The starting design was a helical minibinder of 91 residues, modelled against the phage gp6-like head-tail connector protein from Weissella.

Target sequence: MEYKELSEPTDALALLKMLKKRLHIFHDEEDEMLKDILDASVEVVTQFTGVTNLENATYRNLILTRAMYVFNDQAEFFFENYRTEINDLALMDGGEHVAEQKTANA

Starting design: SLLQQYVQLLATLIRKGWLTKDDRDALVKKFHKVDNAYYAGESSASVISKANDLEAEVKKALANADPKNKEAIALHKAMIKAIKALKKQLQ

Modelled complex:
């Protein structure tokens, strides 16, 4: 699982920096909580879409968006609000899908 | 949701390469018509009409499936079941 933007730290660090930027968090005091949220969000989005490649911008954006919803205590609205993007990604004809498509409660 | 179940079944067929390009494109297009109508709050009759079109498309794709590929057949049948359940929920 690699993050292919032009300056790549580890995938986890890159996602954390992007999430913090979106949340306007400029300190490190919540990093462990945010990383846990990101790890769960990767699992959730992967389960709904079958995608594992962080080079896919839609996949990456859905992970960050789900993490923002969880951070803001709005997790129950994520699937409904992003239903179309999740479904479109899941239905793409691509070689990076895995056979791990499972129903997850959104 | 029943629409989510349908998507996951269709995505599996797509990833396995068990749909012709024409069947895949038609199934995706008709799914979007049902999904958009349902979440836009269109009448139950409108959503059911579009779900009937989608169900017919899945049955056409099933007729094109390799009869020896039992997994592909089961996935098509599960998709039909999900569509029928959605229609029942709307009635």
């Amino acid at each position: 699982m690699e993050y292919k933007e032009l300056s790549e730290p580890t995938d986890a660090l890159a996602l954390l920096k992007m999430l913090k930027k979106r949340l306007h968090i400029f300190h490190d005091e919540e990093d462990e909580m945010l990383k846990d949220i990101l790890d769960a969000s990767v699992e959730v989005v992967t389960q709904f879409t079958g995608v594992t490649n962080l080079e896919n911008a839609t996949y990456r954006n859905l992970i960050l968006t789900r993490a923002m919803y969880v951070f803001n205590d709005q997790a129950e609205f994520f699937f409904e609000n992003y239903r179309t993007e999740i479904n479109d990604l899941a239905l793409m004809d691509g070689g990076e899908h895995v056979a791990e498509q499972k129903t997850a409660n959104a | 949701s029943l629409l989510q179940q349908y998507v996951q079944l269709l995505a599996t067929l797509i990833r396995k390469g068990w749909l012709t390009k024409d069947d895949r494109d038609a199934l995706v297009k008709k799914f979007h018509k049902v999904d958009n109508a349902y979440y836009a709050g269109e009448s139950s009759a409108s959503v059911i009409s579009k779900a009937n079109d989608l169900e017919a498309e899945v049955k056409k794709a099933l007729a094109n499936a390799d009869p020896k590929n039992k997994e592909a057949i089961a996935l098509h049948k599960a998709m039909i079941k999900a569509i029928k359940a959605l229609k029942k929920q709307l009635q």

It met the target through its first two helices. On helix 1, Q4 lay against target F79, V7 against target N87, A11 against target A90, and R15 against target H97 and V98. Binder V7, L10, I14, V28 and F31 gathered around target L91. On helix 2, R24 and D35 formed salt bridges with target D93 and R83, respectively, H32 hydrogen-bonded to target D88, and Y39 rested on target E80 and R83. All structures and effects on binding described here were computed, and none was tested experimentally. Every mutation was made in the binder.

Following Q4R+Q8L+R24S in the first trial, the binder was predicted to bind more strongly. R4 kept the glutamine's contact with target F79, while its longer side chain also met target F48 and hydrogen-bonded to the F48 backbone and to N87. L8 settled against target T49, where Q8 had only grazed Q47 and F48. S24 gave up the salt bridge to target D93. The pose shifted: binder D35 and N36 gained hydrogen bonds to target N87 and R83, respectively, while V7 drew away from target N87 and I14 from target L91. No single mutation could be credited, and all three were carried forward.

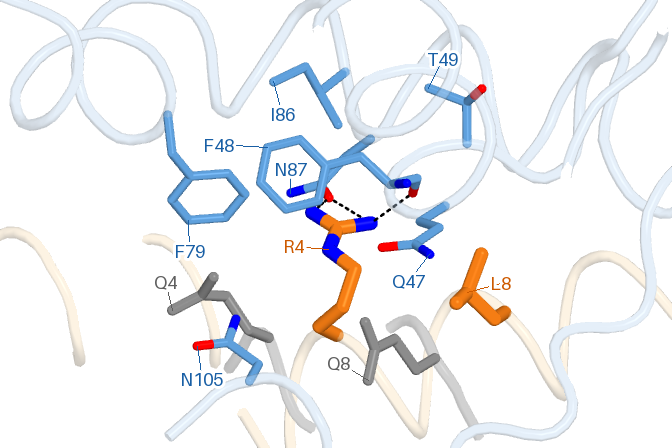
Q4R and Q8L near target F48, T49, F79 and N87, with old side chains in gray, new ones in orange and target residues in blue. Each close-up shows one of several predicted models, with close polar atoms joined by dashes; the text counts only contacts that most of the models share.

Benchmarked against the running best, the L8F+I14Y+Y39F variant ranked far lower for predicted binding and had no reliable pose. Aromatic rings replaced L8, beside target T49, and I14, at the edge of target L91, while Y39 lost its hydroxyl near target F79 and R83. Crowding was a possible cause, but the effects could not be separated.

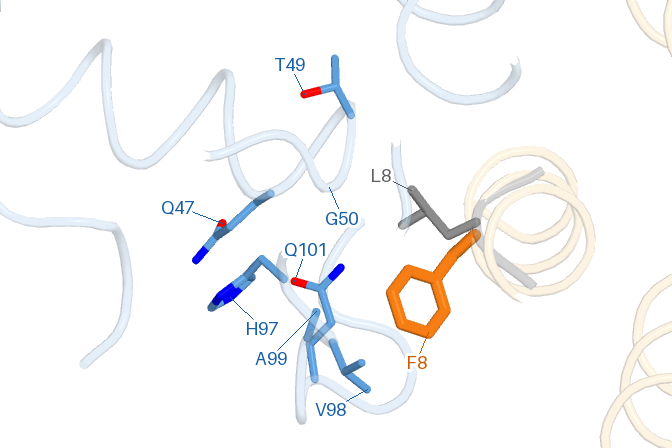
L8F overlaid on the earlier pose, near target Q47, T49 and G50.

Carrying R4M+L8P+D35L, the binder was expected to be much weaker, and its placement became uncertain. Methionine could not reproduce the hydrogen bonds of R4, and leucine could not pair with target R83 and N87 as D35 had. Proline, lacking a backbone amide hydrogen, may also have distorted helix 1 beside target T49.

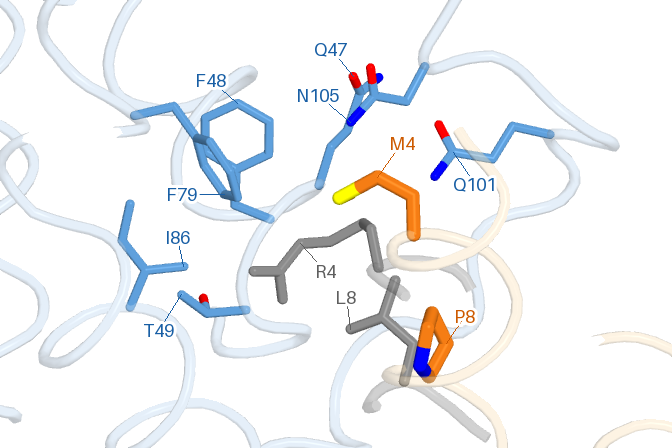
R4M and L8P overlaid on the earlier pose, near target F48, T49 and F79.

With R15N+V28L, predicted binding fell sharply and no dependable complex emerged. R15 had lain along target G95, hydrogen-bonding to the G94 backbone and forming a salt bridge with E96. The short, neutral asparagine may have failed to reach this loop, or the larger leucine may have fitted poorly where V28 had met target L91.

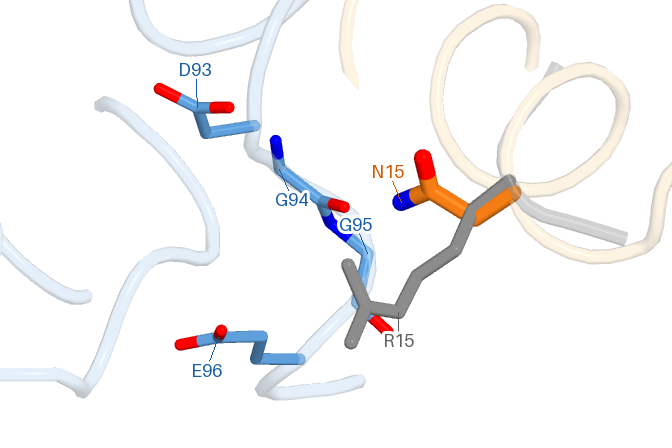
R15N overlaid on the earlier pose, beside target G94, G95 and E96.

The Q89E variant ranked about level with the running best for predicted binding and was not retained. Neither glutamine nor glutamate at this helix 4 position touched the target consistently, so the added charge presumably had little to act on.

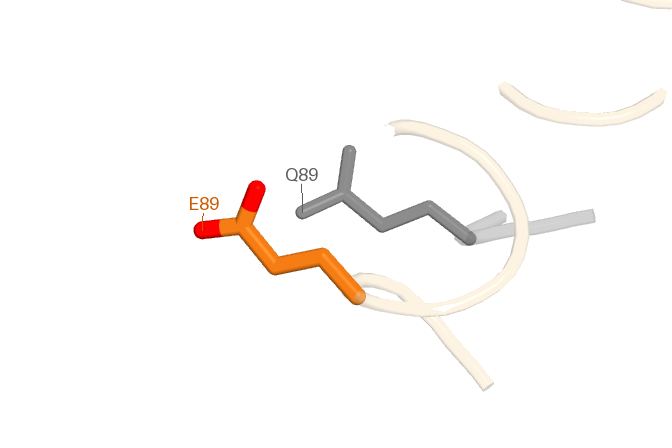
Q89E, with no target residue close enough to be drawn.

A11G+I14R+D35L probably made a much weaker binder, and the model could not place it with confidence. A11 had lightly touched target A90, L91 and G95, and glycine removed its methyl group. Arginine brought a charge near the hydrophobic target L91, while leucine again eliminated the polar bonds from D35 to target R83 and N87. Their separate costs were unknown.

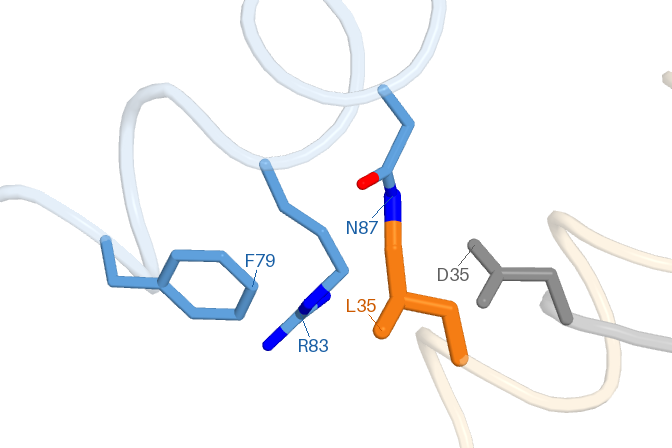
D35L with target F79, R83 and N87.

Following A11I+N36D, the binder was predicted to bind far more weakly, without a well-defined pose. N36 had hydrogen-bonded to target R83, which an aspartate might in principle also do. The branched isoleucine, substituted for a small residue facing target A90, L91 and G95, seemed the likelier problem, although this trial did not isolate it.

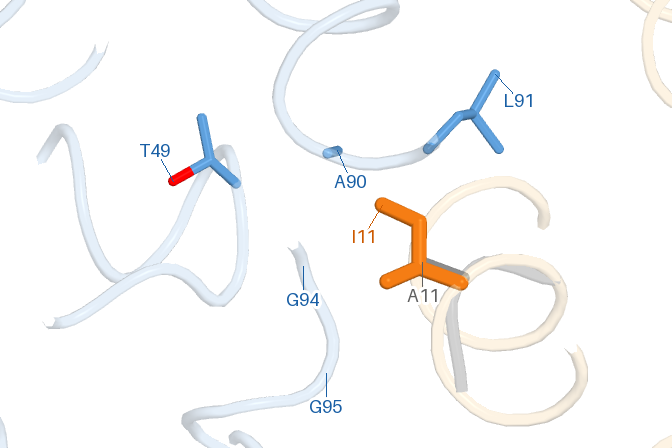
A11I overlaid on the earlier pose, near target A90, L91, G94 and G95.

Tested alone, A11L ranked far below the running best for predicted binding and likewise gave no trustworthy pose. Leucine suits helices, so the loss more plausibly came from its size. The slight contacts of A11 apparently marked a close approach to the end of the target helix, with little room to fill.

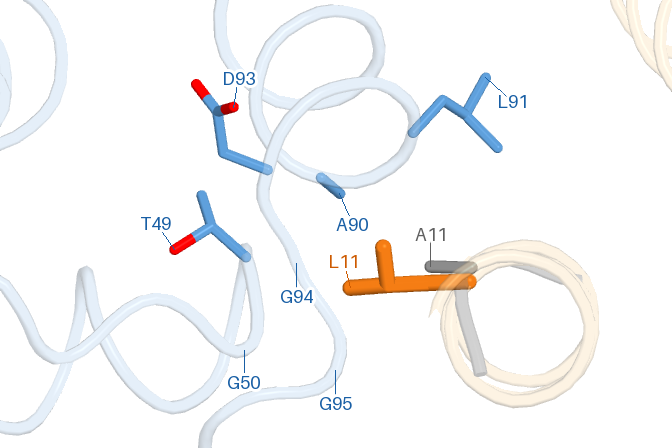
A11L overlaid on the earlier pose, near target A90, L91, G94 and G95.

Carrying R15K+I83V, the binder was expected to be stronger, and it became the running best. K15 stayed against target G95 but lacked the arginine's bonds to the G94 backbone and E96. Binder position 83, on helix 4, made no lasting target contact as either residue. The contacts did not explain the gain, though they suggested that the E96 salt bridge was dispensable.

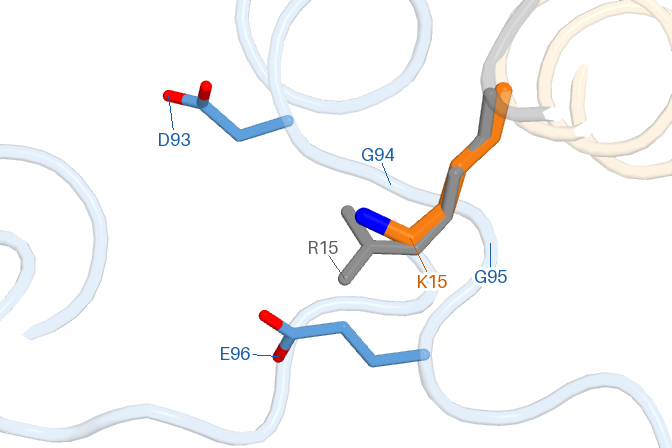
R15K beside target D93, G94, G95 and E96.

After A11F+E71A, predicted binding was much weaker and the pose was unresolved. Binder E71, on helix 4, had made no steady contact with the target. Its contribution could not be excluded, but a phenyl ring facing target A90, L91 and G95 fitted the pattern of excess bulk at position 11.

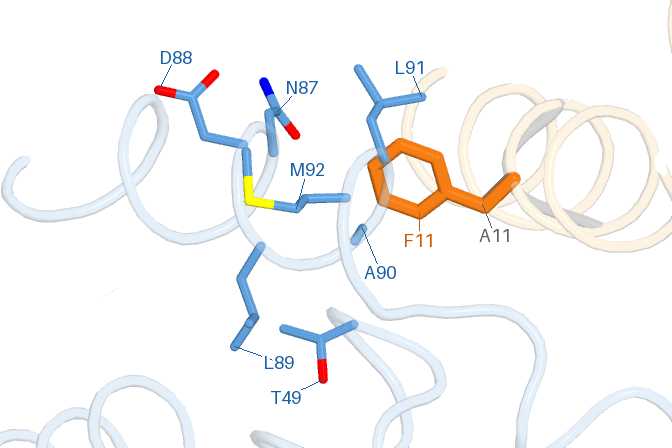
A11F overlaid on the earlier pose, near target N87, A90 and L91.

Compared with the running best, the H32K variant ranked higher for predicted binding and was carried forward. H32 had by then only brushed target D88 and L91, whereas K32 formed a salt bridge with D88. Lysine is longer, more flexible and more reliably charged than histidine, which probably made it the better partner for this carboxylate.

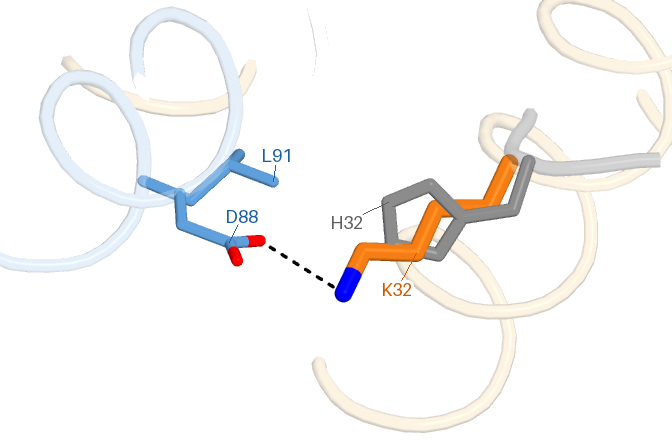
H32K with target D88 and L91.

With F31N, the binder was probably far weaker, and no credible pose was found. F31 had rested against target N87. Although asparagine offered hydrogen-bonding groups to that polar neighbour, it removed a broad hydrophobic surface that may have supported both the interface and the binder's own helices.

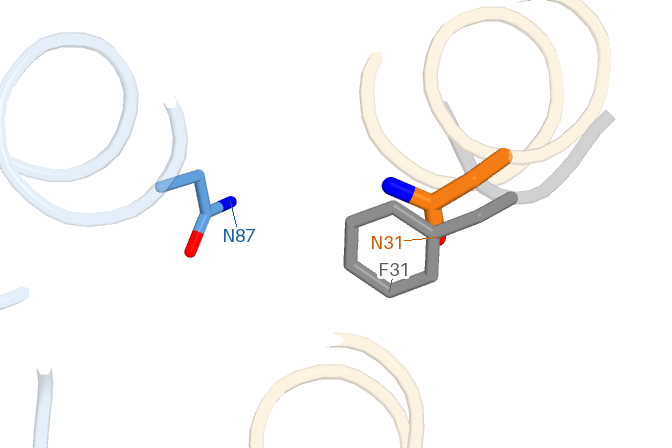
F31N beside target N87.

Following L2P+W18Y, the binder was predicted to bind more strongly, and both mutations were kept. Neither position engaged the target steadily before or after, so the contacts offered no explanation. Proline is often tolerated in the first turn of a helix, and position 18 lay in a loop, leaving an indirect effect on the binder's shape possible.

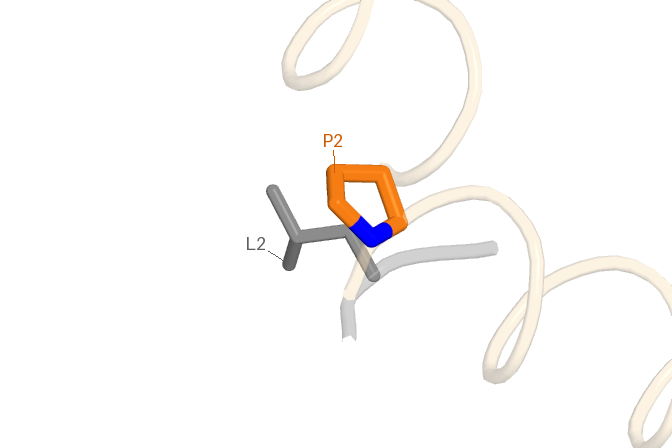
L2P, with no target residue near enough to be shown.

Set against the running best, the L8F+K15R variant ranked far lower for predicted binding. The pose shifted, with F8 meeting target F48 in place of T49, and R15 meeting target H97 in place of G95. Binder F31 gained contact with target L91, but Y39 lost target F79. The larger side chains may have displaced helix 1. Since arginine had been accommodated at position 15 earlier, suspicion fell more on F8, without proof.

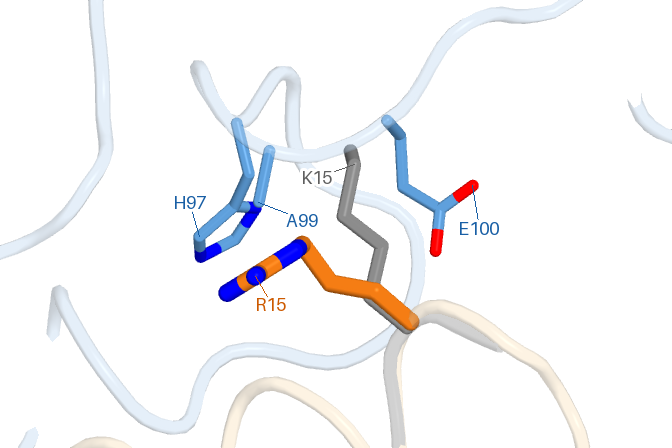
K15R near target H97, A99 and E100, with the earlier binder overlaid on the new pose.

Carrying Q5T+I14F+D35T, the binder was expected to be much weaker and could not be positioned reliably. Q5 and I14 had only skimmed target N105 and L91, respectively, while D35 had bonded to target R83 and N87. Threonine could not preserve the salt bridge, though the added bulk at position 14 or the poorer helix propensity of the threonines could also have mattered.

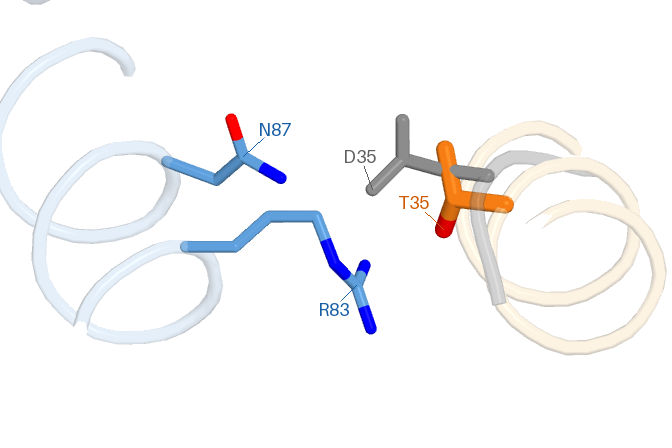
D35T overlaid on the earlier pose, with target R83 and N87.

With R4V+A11G, predicted binding stayed about the same, and the running best was unchanged. V4 lost the hydrogen bonds to the target F48 backbone and N87 but lay against F48 and F79. G11 only skirted target A90, L91, G94 and G95, where A11 had rested on G94. Binder V7 gained contact with target N87 and A90, and L8 with target F48. This additional packing may have offset the lost hydrogen bonds.

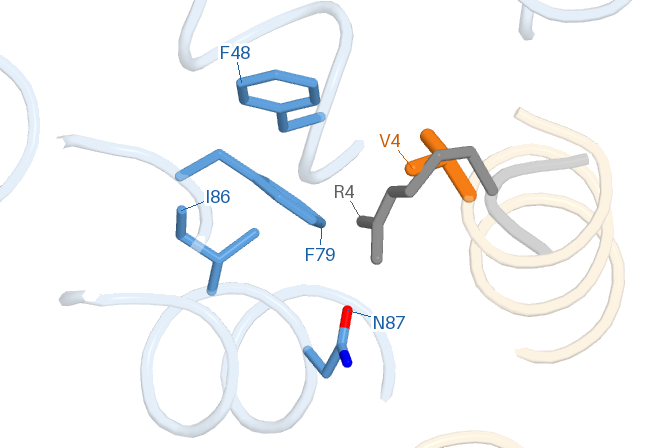
R4V with target F48, F79, I86 and N87.

The best design overall therefore carried L2P+Q4R+Q8L+R15K+W18Y+R24S+H32K+I83V. It ranked far above the starting design for predicted binding, with a confidently modelled interface.

Final design: SPLRQYVLLLATLIKKGYLTKDDSDALVKKFKKVDNAYYAGESSASVISKANDLEAEVKKALANADPKNKEAIALHKAMIKAVKALKKQLQ

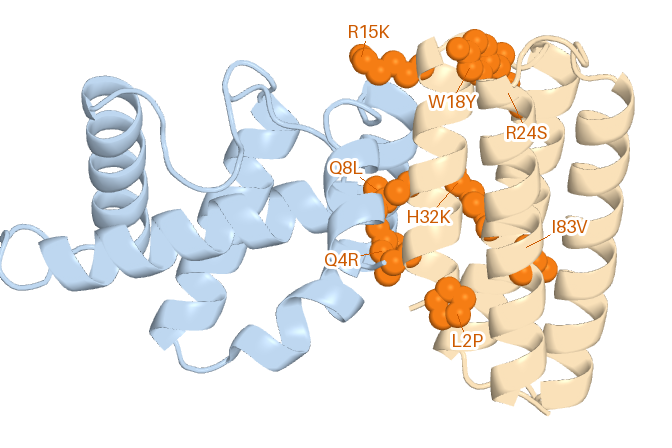
The whole final complex, with the target in pale blue, the binder in pale orange and side chains that differ from the start as orange spheres.

The predictions favored a close-fitting helix 1. At binder position 4, arginine reached target F48, F79 and N87, although valine served about as well when paired with G11. Leucine at position 8 suited target T49, and lysine at 15 suited target G95. Position 11 needed to stay small, as alanine or possibly glycine, while the aliphatic V7, L10 and V28 enclosed target L91. On helix 2, the predictions favored an aromatic F31 against target N87, a positive K32 opposite target D88, and a negative D35 at target R83 and N87, accompanied by N36 bonding to R83 and Y39 lying on F79 and R83.

The clearest changes to avoid were enlarging position 11 and replacing F31 with a small polar residue, each supported by a single mutation. Phenylalanine or proline at position 8, larger residues at 14 and loss of the charge at 35 also accompanied large predicted losses, but only in combination with other mutations.